# Designing an antibody against an OmpR/PhoB-type domain

The target is an OmpR/PhoB-type domain-containing protein from Saccharothrix.

Target sequence: MWRNGAVIELKLSPENHTVTTPDGARARLTPAEFRVLAYLLANRGRVLTVEEITTATGVRCIRSAVSKLRYKLGPARLLIHGVYGIGYLLREHV

Starting antibody Fv, with each chain numbered sequentially: VH: QVQLVESGGGVVQPGGSLRLSCAASGFTFSDHVMHWVRQVPGKGLEWVAIIGIKESLKYYADSVQGRFTISRDNSKKTLFLRMNSLRAEDTAVYYCAKQGRLHFGLDYWGQGTLVTVSS VL: DIQMTQSPSTLSASVGDRVTITCRASQGIDDLLAWYQQKPGKAPKLLIYKASSLESGVPSRFSGSGSGTEFTLTITSLQPEDFATYYCQQGLLILTFGQGTKVEIK

The two are predicted to dock like this:
Amino acid sequence: MWRNGAVIELKLSPENHTVTTPDGARARLTPAEFRVLAYLLANRGRVLTVEEITTATGVRCIRSAVSKLRYKLGPARLLIHGVYGIGYLLREHV
Amino acid sequence: QVQLVESGGGVVQPGGSLRLSCAASGFTFSDHVMHWVRQVPGKGLEWVAIIGIKESLKYYADSVQGRFTISRDNSKKTLFLRMNSLRAEDTAVYYCAKQGRLHFGLDYWGQGTLVTVSS
Amino acid sequence: DIQMTQSPSTLSASVGDRVTITCRASQGIDDLLAWYQQKPGKAPKLLIYKASSLESGVPSRFSGSGSGTEFTLTITSLQPEDFATYYCQQGLLILTFGQGTKVEIK
């Protein structure tokens, strides 16, 4: 059982737009959700503005995409932290 | 100006190991996603590995999964590739590449370091 | 794996020609496609990202178009320095390159 200091790994599969959490659970993402999660994951640990995420991914409704991502991630949704007035951060730990 | 300089290439026997380094300058290294890409002389480009801005995200091409390890030292502005269980098909020029800030393209590349795996 | 297929593999052209290179993805990749130029003995250079966005410092004679599965790189008036090999690349975290298109002087 991993705790404080252990990084929660998310595995993305671009061929079928799925994410796998460490417990083996898989979720199918829309293309928009996949692009947003991939960008957050590559920049994990850095606060990203909504404008930056929109520019990088081409996704216009970032808040909607993140809301759907959080729902599909189940317990792992706690990794996606909203930074009020700024944007989002994918954390390494819950 | 952005500069990436690879080193550590050389000749090694099959089954051997090698560690490549990439010294970075001219940008905030710790803020950028980094990649290794290889090219067999006279052939096309083959992506090898990615590392996120921290050690928490790493992905590999299927051809190297389990044998190669990408890593970074942000304080030293250095990217690494440790290659174990080397095979003849790993013979290539290995490039260090920086991902752009607001896209997924590789906007700066080093000049590469040659790895030759031969008996 | 998402496969990227370029056509043609080799193209002979003269200075001043309009050159078109096609890249096809085995499944939809939206606009997440980059183009690179590589000259012999040199590292690749980014030309286009997000299918159609020109990288800073790249001449305006280069343009990219397409989305989904089919993409095109166009050089509207080929210059002597444009004789090179061109690669497309898809992917966000796991990348795939096309096999390359060599543009040669006629």

All structures and binding outcomes here are computed predictions, with no measurements behind them.

1. What happens with heavy-chain Ile53→Gly and Arg101→Phe, plus light-chain Asp30→Gly? Predicted affinity is far lower. In the parent sequence, heavy-chain Ile53 in CDR-H2 shares a backbone hydrogen bond with target Ala42 and rests against Asn43, while heavy-chain Arg101 in CDR-H3 lies beside target Arg46. Light-chain Asp30 in CDR-L1 forms a salt bridge with target Arg35. The variant cannot be placed reliably, but the glycines plausibly cost both packing and a charge pair.

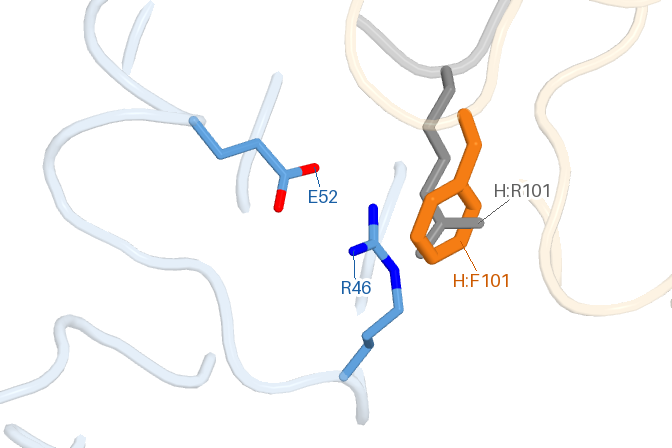
Heavy-chain Arg101→Phe near target Arg46 and Glu52, with the old side chain gray, the new one orange and target residues blue. Only one of the repeated predictions is pictured each time, with dashes for its possible hydrogen bonds; the description keeps to bonds found in a majority of the models.

2. How do heavy-chain Leu57→Gly and light-chain Leu32→Met and Lys50→Asn fare? The variant is predicted to bind much worse, with no clear binding position. The original heavy-chain Leu57 covers target Leu41, light-chain Leu32 leans on target Arg35, and light-chain Lys50 in CDR-L2 hydrogen-bonds to the backbone of target Thr55. Glycine cannot replace a hydrophobic contact between two leucines, though any of the swaps could be responsible.

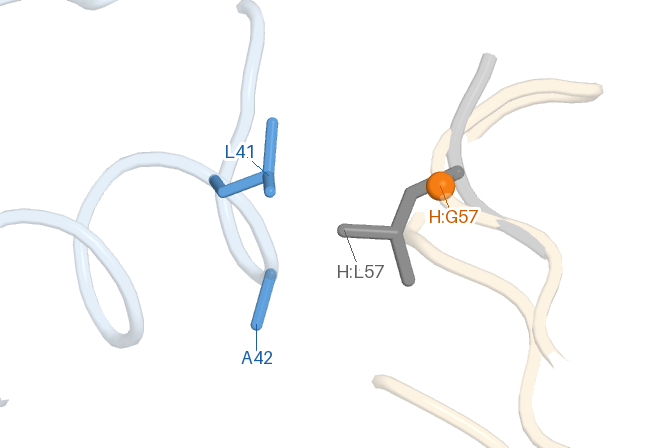
Heavy-chain Leu57→Gly, overlaid on the parent's pose, near target Leu41 and Ala42.

3. What about heavy-chain Ile53→Asp and Lys54→Arg, neighbors in CDR-H2? Predicted affinity decreases sharply. Heavy-chain Lys54 only grazes target Arg44, Gly45 and Glu92, whereas Ile53 sits close against target Ala42 and Asn43. Aspartate may be costly there, since a charge pressed against a protein surface gives up surrounding water, but the modelled complex is too uncertain to confirm this.

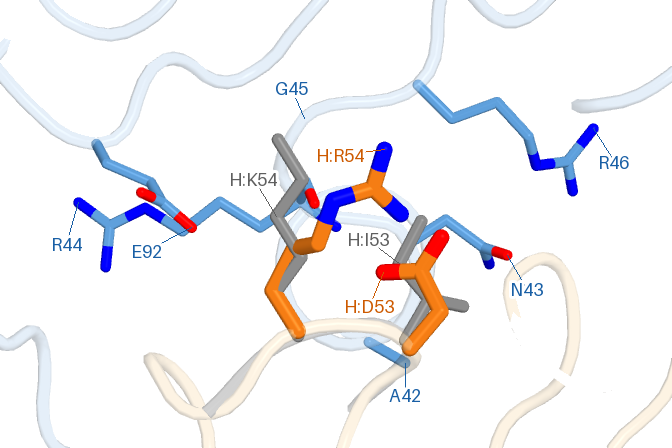
Heavy-chain Ile53→Asp and Lys54→Arg, overlaid on the parent's pose, with target Ala42 through Arg46 and Glu92.

4. What comes of heavy-chain Leu57→Ser with light-chain Leu93→Gln? This is expected to be a far weaker binder, and no dependable pose emerges. Heavy-chain Leu57 normally meets target Leu41, and light-chain Leu93 in CDR-L3 meets target Leu12 and Ala38. These nonpolar side chains offer no hydrogen bonds, so they probably make poor partners for serine and glutamine.

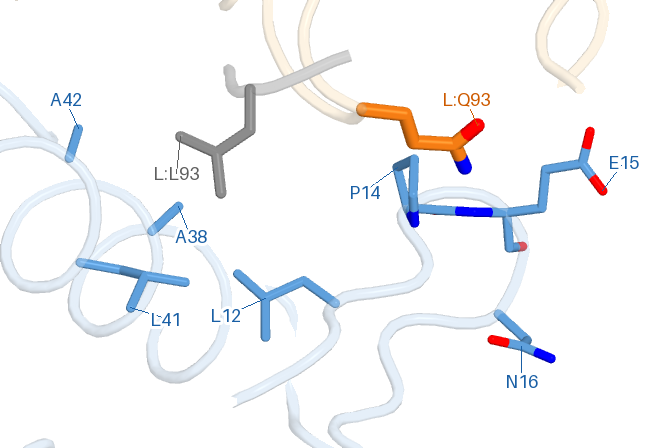
Light-chain Leu93→Gln, overlaid on the parent's pose, near target Leu12, Pro14 and Ala38.

5. How does the antibody respond to heavy-chain Tyr59→Phe and Leu102→Ile, with light-chain Leu92→Tyr? It underperforms badly in silico. Heavy-chain position 59 loses the hydroxyl that bonds to the backbone of target Leu12. The other swaps reshape heavy-chain Leu102, which lies on target Glu52 and Thr55, and enlarge light-chain Leu92, which lies on target Phe34 and Arg35. Without a trustworthy structure, the cause stays open.

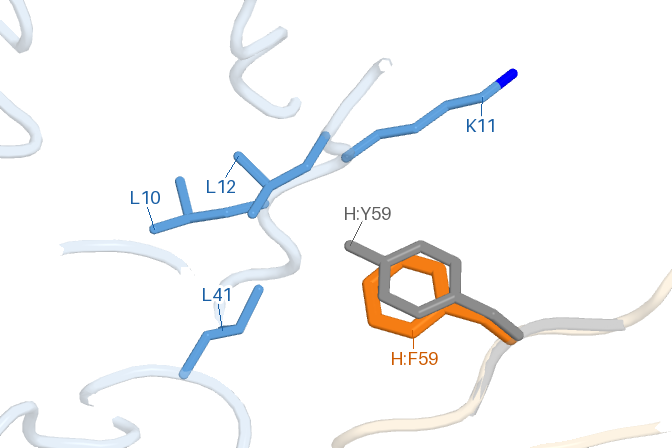
Heavy-chain Tyr59→Phe, overlaid on the parent's pose, near target Leu10, Lys11, Leu12 and Leu41.

6. What do heavy-chain Arg101→Ser and Gly105→Ser do alongside light-chain Leu92→Ile? Predicted affinity increases, and this becomes the parent sequence. Heavy-chain Ser101 keeps the backbone hydrogen bond to target Tyr39 and removes a positive charge beside target Arg46, which may ease repulsion. Light-chain Ile92 still touches target Phe34 and Arg35, and heavy-chain position 105 makes no lasting contact before or after. The trial does not separate their contributions.

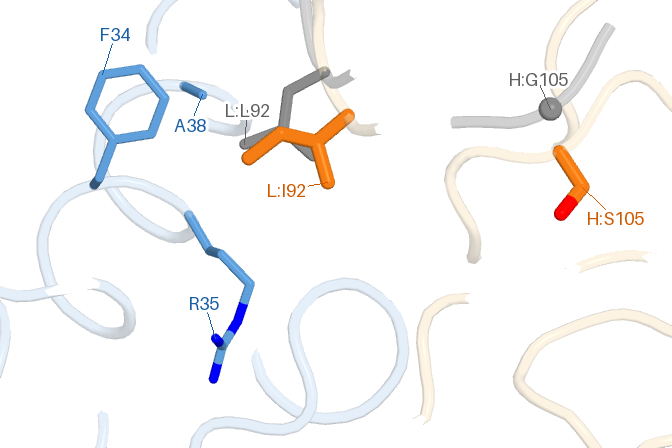
Light-chain Leu92→Ile and heavy-chain Gly105→Ser, with target Phe34, Arg35 and Ala38.

7. Where do heavy-chain Asp31→Asn and Tyr59→Arg, plus light-chain Leu93→Phe, lead? Predicted affinity is much lower, and the variant's placement is unresolved. Heavy-chain Asp31 in CDR-H1 only brushes target Asn43 and Arg46. Heavy-chain Tyr59, however, rests on target Leu12, and light-chain Leu93 fits among target Leu12, Pro14 and Ala38. Adding a charge and a bulky ring may disrupt this shared hydrophobic patch.

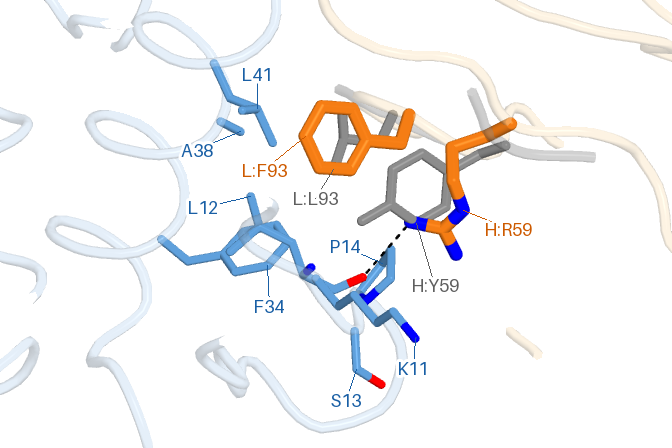
Light-chain Leu93→Phe and heavy-chain Tyr59→Arg near target Leu12, Pro14, Phe34 and Ala38.

8. What is the effect of heavy-chain Ile53→Gly, Leu57→Gln and Leu102→Phe? The design is predicted to bind worse. It does gain hydrogen bonds, from heavy-chain Gln57 to target Glu9 and from the backbone of heavy-chain Phe102 to target Tyr39 and Ala56. But heavy-chain Gly53 loses the backbone bond to target Ala42 and the packing against Asn43 and Arg46, which may outweigh those gains.

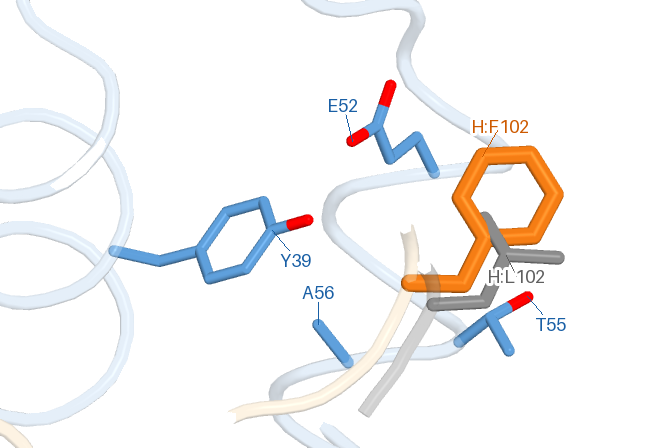
Heavy-chain Leu102→Phe with target Tyr39, Glu52, Thr55 and Ala56.

9. How about heavy-chain Ser56→Val and Tyr59→Val, with light-chain Leu32→Asn? Predicted affinity decreases. Heavy-chain Val56 gains packing against target Val7 and Arg44, but Val59 appears too short to reach target Leu12. Light-chain Asn32 lets go of target Arg35, and the unchanged light-chain Ile92 loses target Phe34. One new foothold apparently fails to repay several losses.

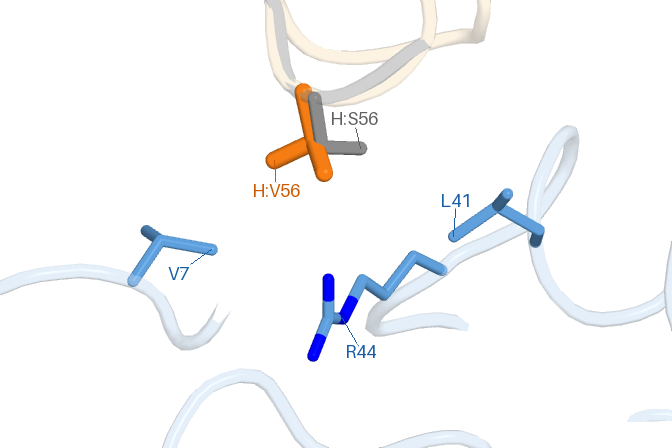
Heavy-chain Ser56→Val with target Val7, Leu41 and Arg44.

10. What follows from heavy-chain Val33→Ala, Ile53→Gly and Lys54→Tyr? The result is expected to be a weaker binder. Heavy-chain Ala33 hardly reaches target Ala42, and Gly53 keeps its backbone bond but has no side chain to pack. Heavy-chain Tyr54 trades a salt bridge with target Glu92 for contact with Arg44 and Gly45. New contacts at heavy-chain Ser56 and Leu102 seem insufficient to compensate.

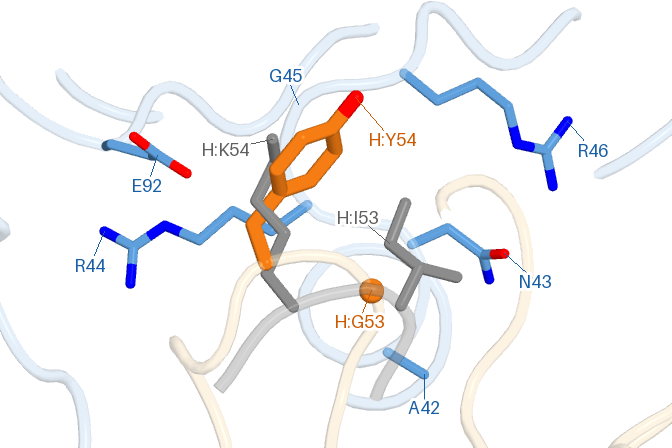
Heavy-chain Ile53→Gly and Lys54→Tyr with target Ala42 through Arg46 and Glu92.

11. How do heavy-chain Ile53→Leu and light-chain Asp30→Ile and Ile94→Val perform? They underperform by a wide margin in silico, leaving no credible pose. Two swaps are chemically mild, altering heavy-chain Ile53 beside target Asn43 and light-chain Ile94 on target Pro14. The third removes the charge that pairs with target Arg35, making it a natural suspect, though an unproven one.

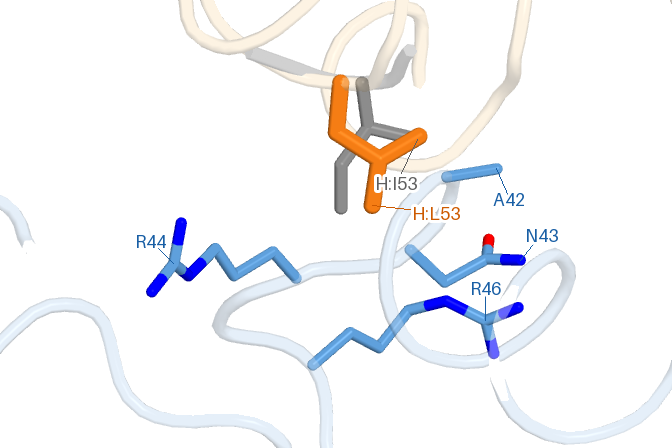
Heavy-chain Ile53→Leu, overlaid on the parent's pose, near target Ala42, Asn43, Arg44 and Arg46.

12. What if light-chain Asp30→Ile is paired with light-chain Leu93→Thr? The pair is predicted to bind far worse. Its contacts cannot be read with confidence, but isoleucine cannot form the salt bridge to target Arg35. Threonine, shorter and more polar than leucine, probably also covers less of target Leu12, Pro14 and Ala38.

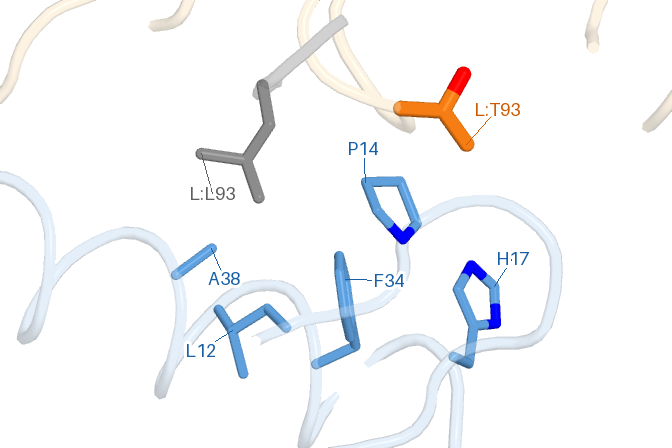
Light-chain Leu93→Thr, overlaid on the parent's pose, near target Leu12, Pro14, Phe34 and Ala38.

13. What happens with heavy-chain Ile53→Thr and Leu102→Met? Predicted affinity is higher, and both swaps enter the parent sequence. Threonine is branched like isoleucine and preserves the contacts with target Ala42 and Asn43, while its hydroxyl adds hydrogen bonds to the backbone of target Ala42 and Arg44. The flexible methionine still lies on target Glu52 and Thr55, and its backbone now bonds to target Tyr39 and Ala56. Heavy-chain Lys54 also settles against target Arg44. The backbone bonds at heavy-chain position 102 appear in trials 8 and 10 too, so they do not guarantee a gain.

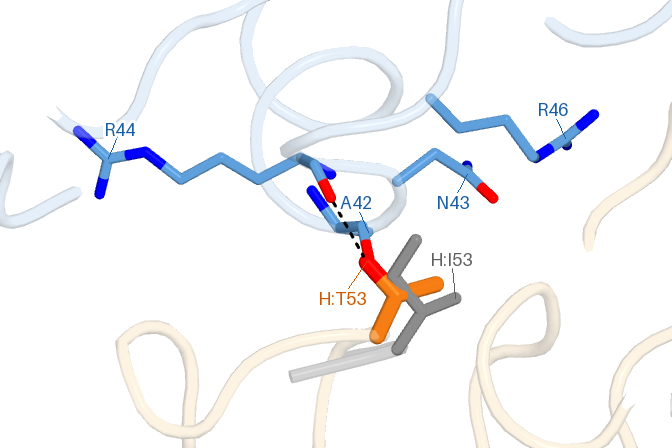
Heavy-chain Ile53→Thr with target Ala42, Asn43, Arg44 and Arg46.

14. What do heavy-chain Ser56→Asp, Tyr59→Phe and Ser101→Arg bring? The variant outperforms the parent sequence in silico and replaces it. Heavy-chain Asp56 turns a hydrogen bond with target Arg44 into a salt bridge, and heavy-chain Lys54 regains one with target Glu92. Heavy-chain Phe59 gives up its hydrogen bond but covers target Leu12 and Pro14, which light-chain Leu93 releases. The restored heavy-chain Arg101 again sits near target Arg46, but now pairs with target Glu52, perhaps offsetting the repulsion. Set against trials 5 and 6, this suggests that a swap's value depends on its companions, or is masked by them.

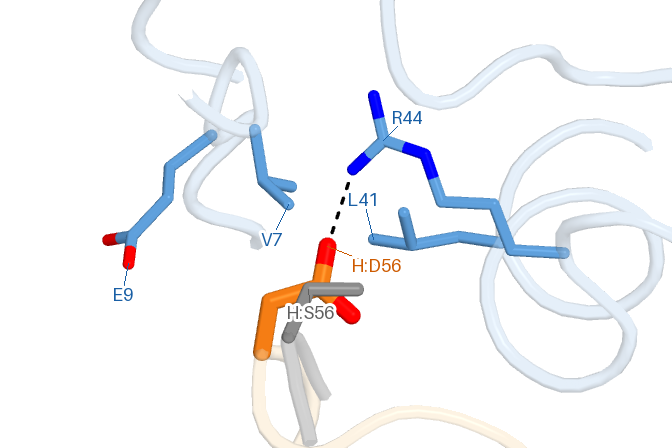
Heavy-chain Ser56→Asp with target Val7, Glu9, Leu41 and Arg44.

15. How do light-chain Asp30→Tyr and Leu93→Val fare? Predicted affinity decreases steeply. The tyrosine rests against target Arg35 but cannot supply the salt bridge. Where leucine touches target Phe34 and Ala38, the shorter valine only skims Ala38. Lost charge pairing and lost reach are both plausible causes.

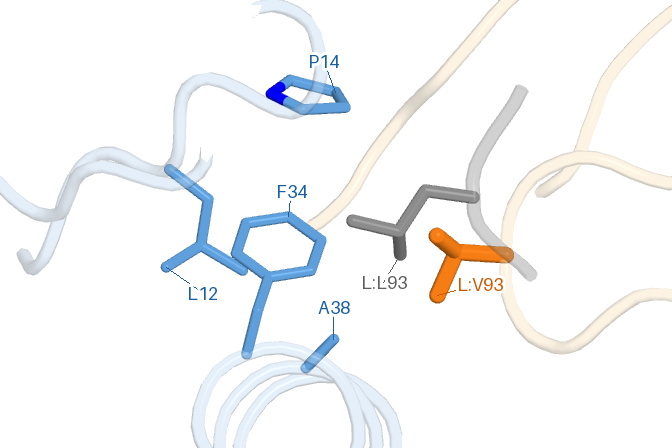
Light-chain Leu93→Val with target Leu12, Pro14, Phe34 and Ala38.

16. What comes of heavy-chain Asp31→Val, Thr53→Gly and Leu57→Met? This is expected to be a much weaker binder. The valine keeps contact with target Arg46, and the methionine with target Leu41 and Ala42. The glycine retains its backbone bond but loses threonine's side-chain hydrogen bonds and its packing against target Asn43, the likeliest cost. Heavy-chain Lys54 and Arg101 also lose packing against target Arg44 and Arg46, respectively, and added light-chain contacts do not appear to make up for it.

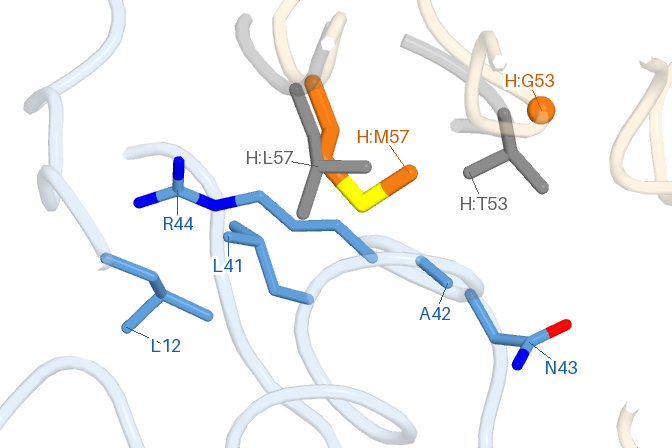
Heavy-chain Thr53→Gly and Leu57→Met with target Leu12 and Leu41 through Arg44.

The best design comes from trial 14 and is predicted to bind far better than the start, with a confidently modelled interface. It carries heavy-chain Ile53→Thr, Ser56→Asp, Tyr59→Phe, Leu102→Met and Gly105→Ser, plus light-chain Leu92→Ile.

Final sequence: VH: QVQLVESGGGVVQPGGSLRLSCAASGFTFSDHVMHWVRQVPGKGLEWVAIIGTKEDLKFYADSVQGRFTISRDNSKKTLFLRMNSLRAEDTAVYYCAKQGRMHFSLDYWGQGTLVTVSS VL: DIQMTQSPSTLSASVGDRVTITCRASQGIDDLLAWYQQKPGKAPKLLIYKASSLESGVPSRFSGSGSGTEFTLTITSLQPEDFATYYCQQGILILTFGQGTKVEIK

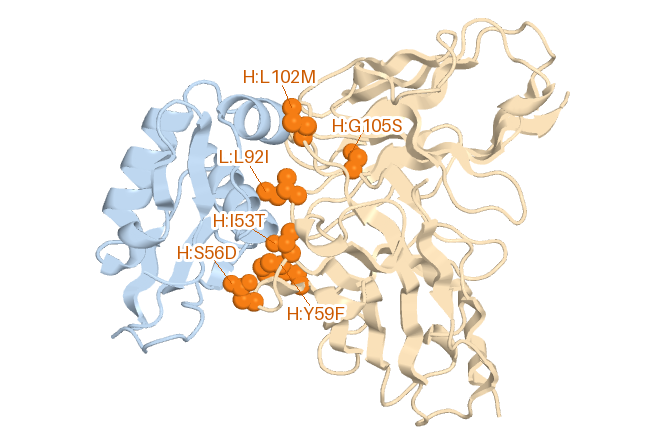
The whole final complex, with the target pale blue, the antibody pale orange and side chains that differ from the start as orange spheres.

What does this target want from a binder? Every trial combines swaps, so preferences at single positions are inferences. Around target Ala42 to Arg44, the predictions favor a small, branched hydrogen-bonding side chain, threonine, at heavy-chain position 53. Complementary charges sit nearby: heavy-chain Lys54 with target Glu92, and heavy-chain Asp56 with target Arg44. The predictions also favor keeping light-chain Asp30 opposite target Arg35, and they accommodate heavy-chain Arg101 when it reaches target Glu52.

On the nonpolar surface formed by target Leu12, Pro14, Phe34, Ala38, Leu41 and Ala42, they favor hydrophobic side chains with enough reach: heavy-chain Val33, Leu57 and Phe59, and light-chain Ile92, Leu93 and Ile94. Heavy-chain Met102 and Phe104 extend the packing over target Tyr39 and the helix around Thr55.

The predictions argue against removing the charge at light-chain position 30, putting glycine at heavy-chain position 53, making heavy-chain Leu57 tiny or polar, and making light-chain Leu93 shorter, bulkier or polar. Across these trials, they favor new hydrogen bonds and salt bridges when the existing packing and charge pairs are largely preserved.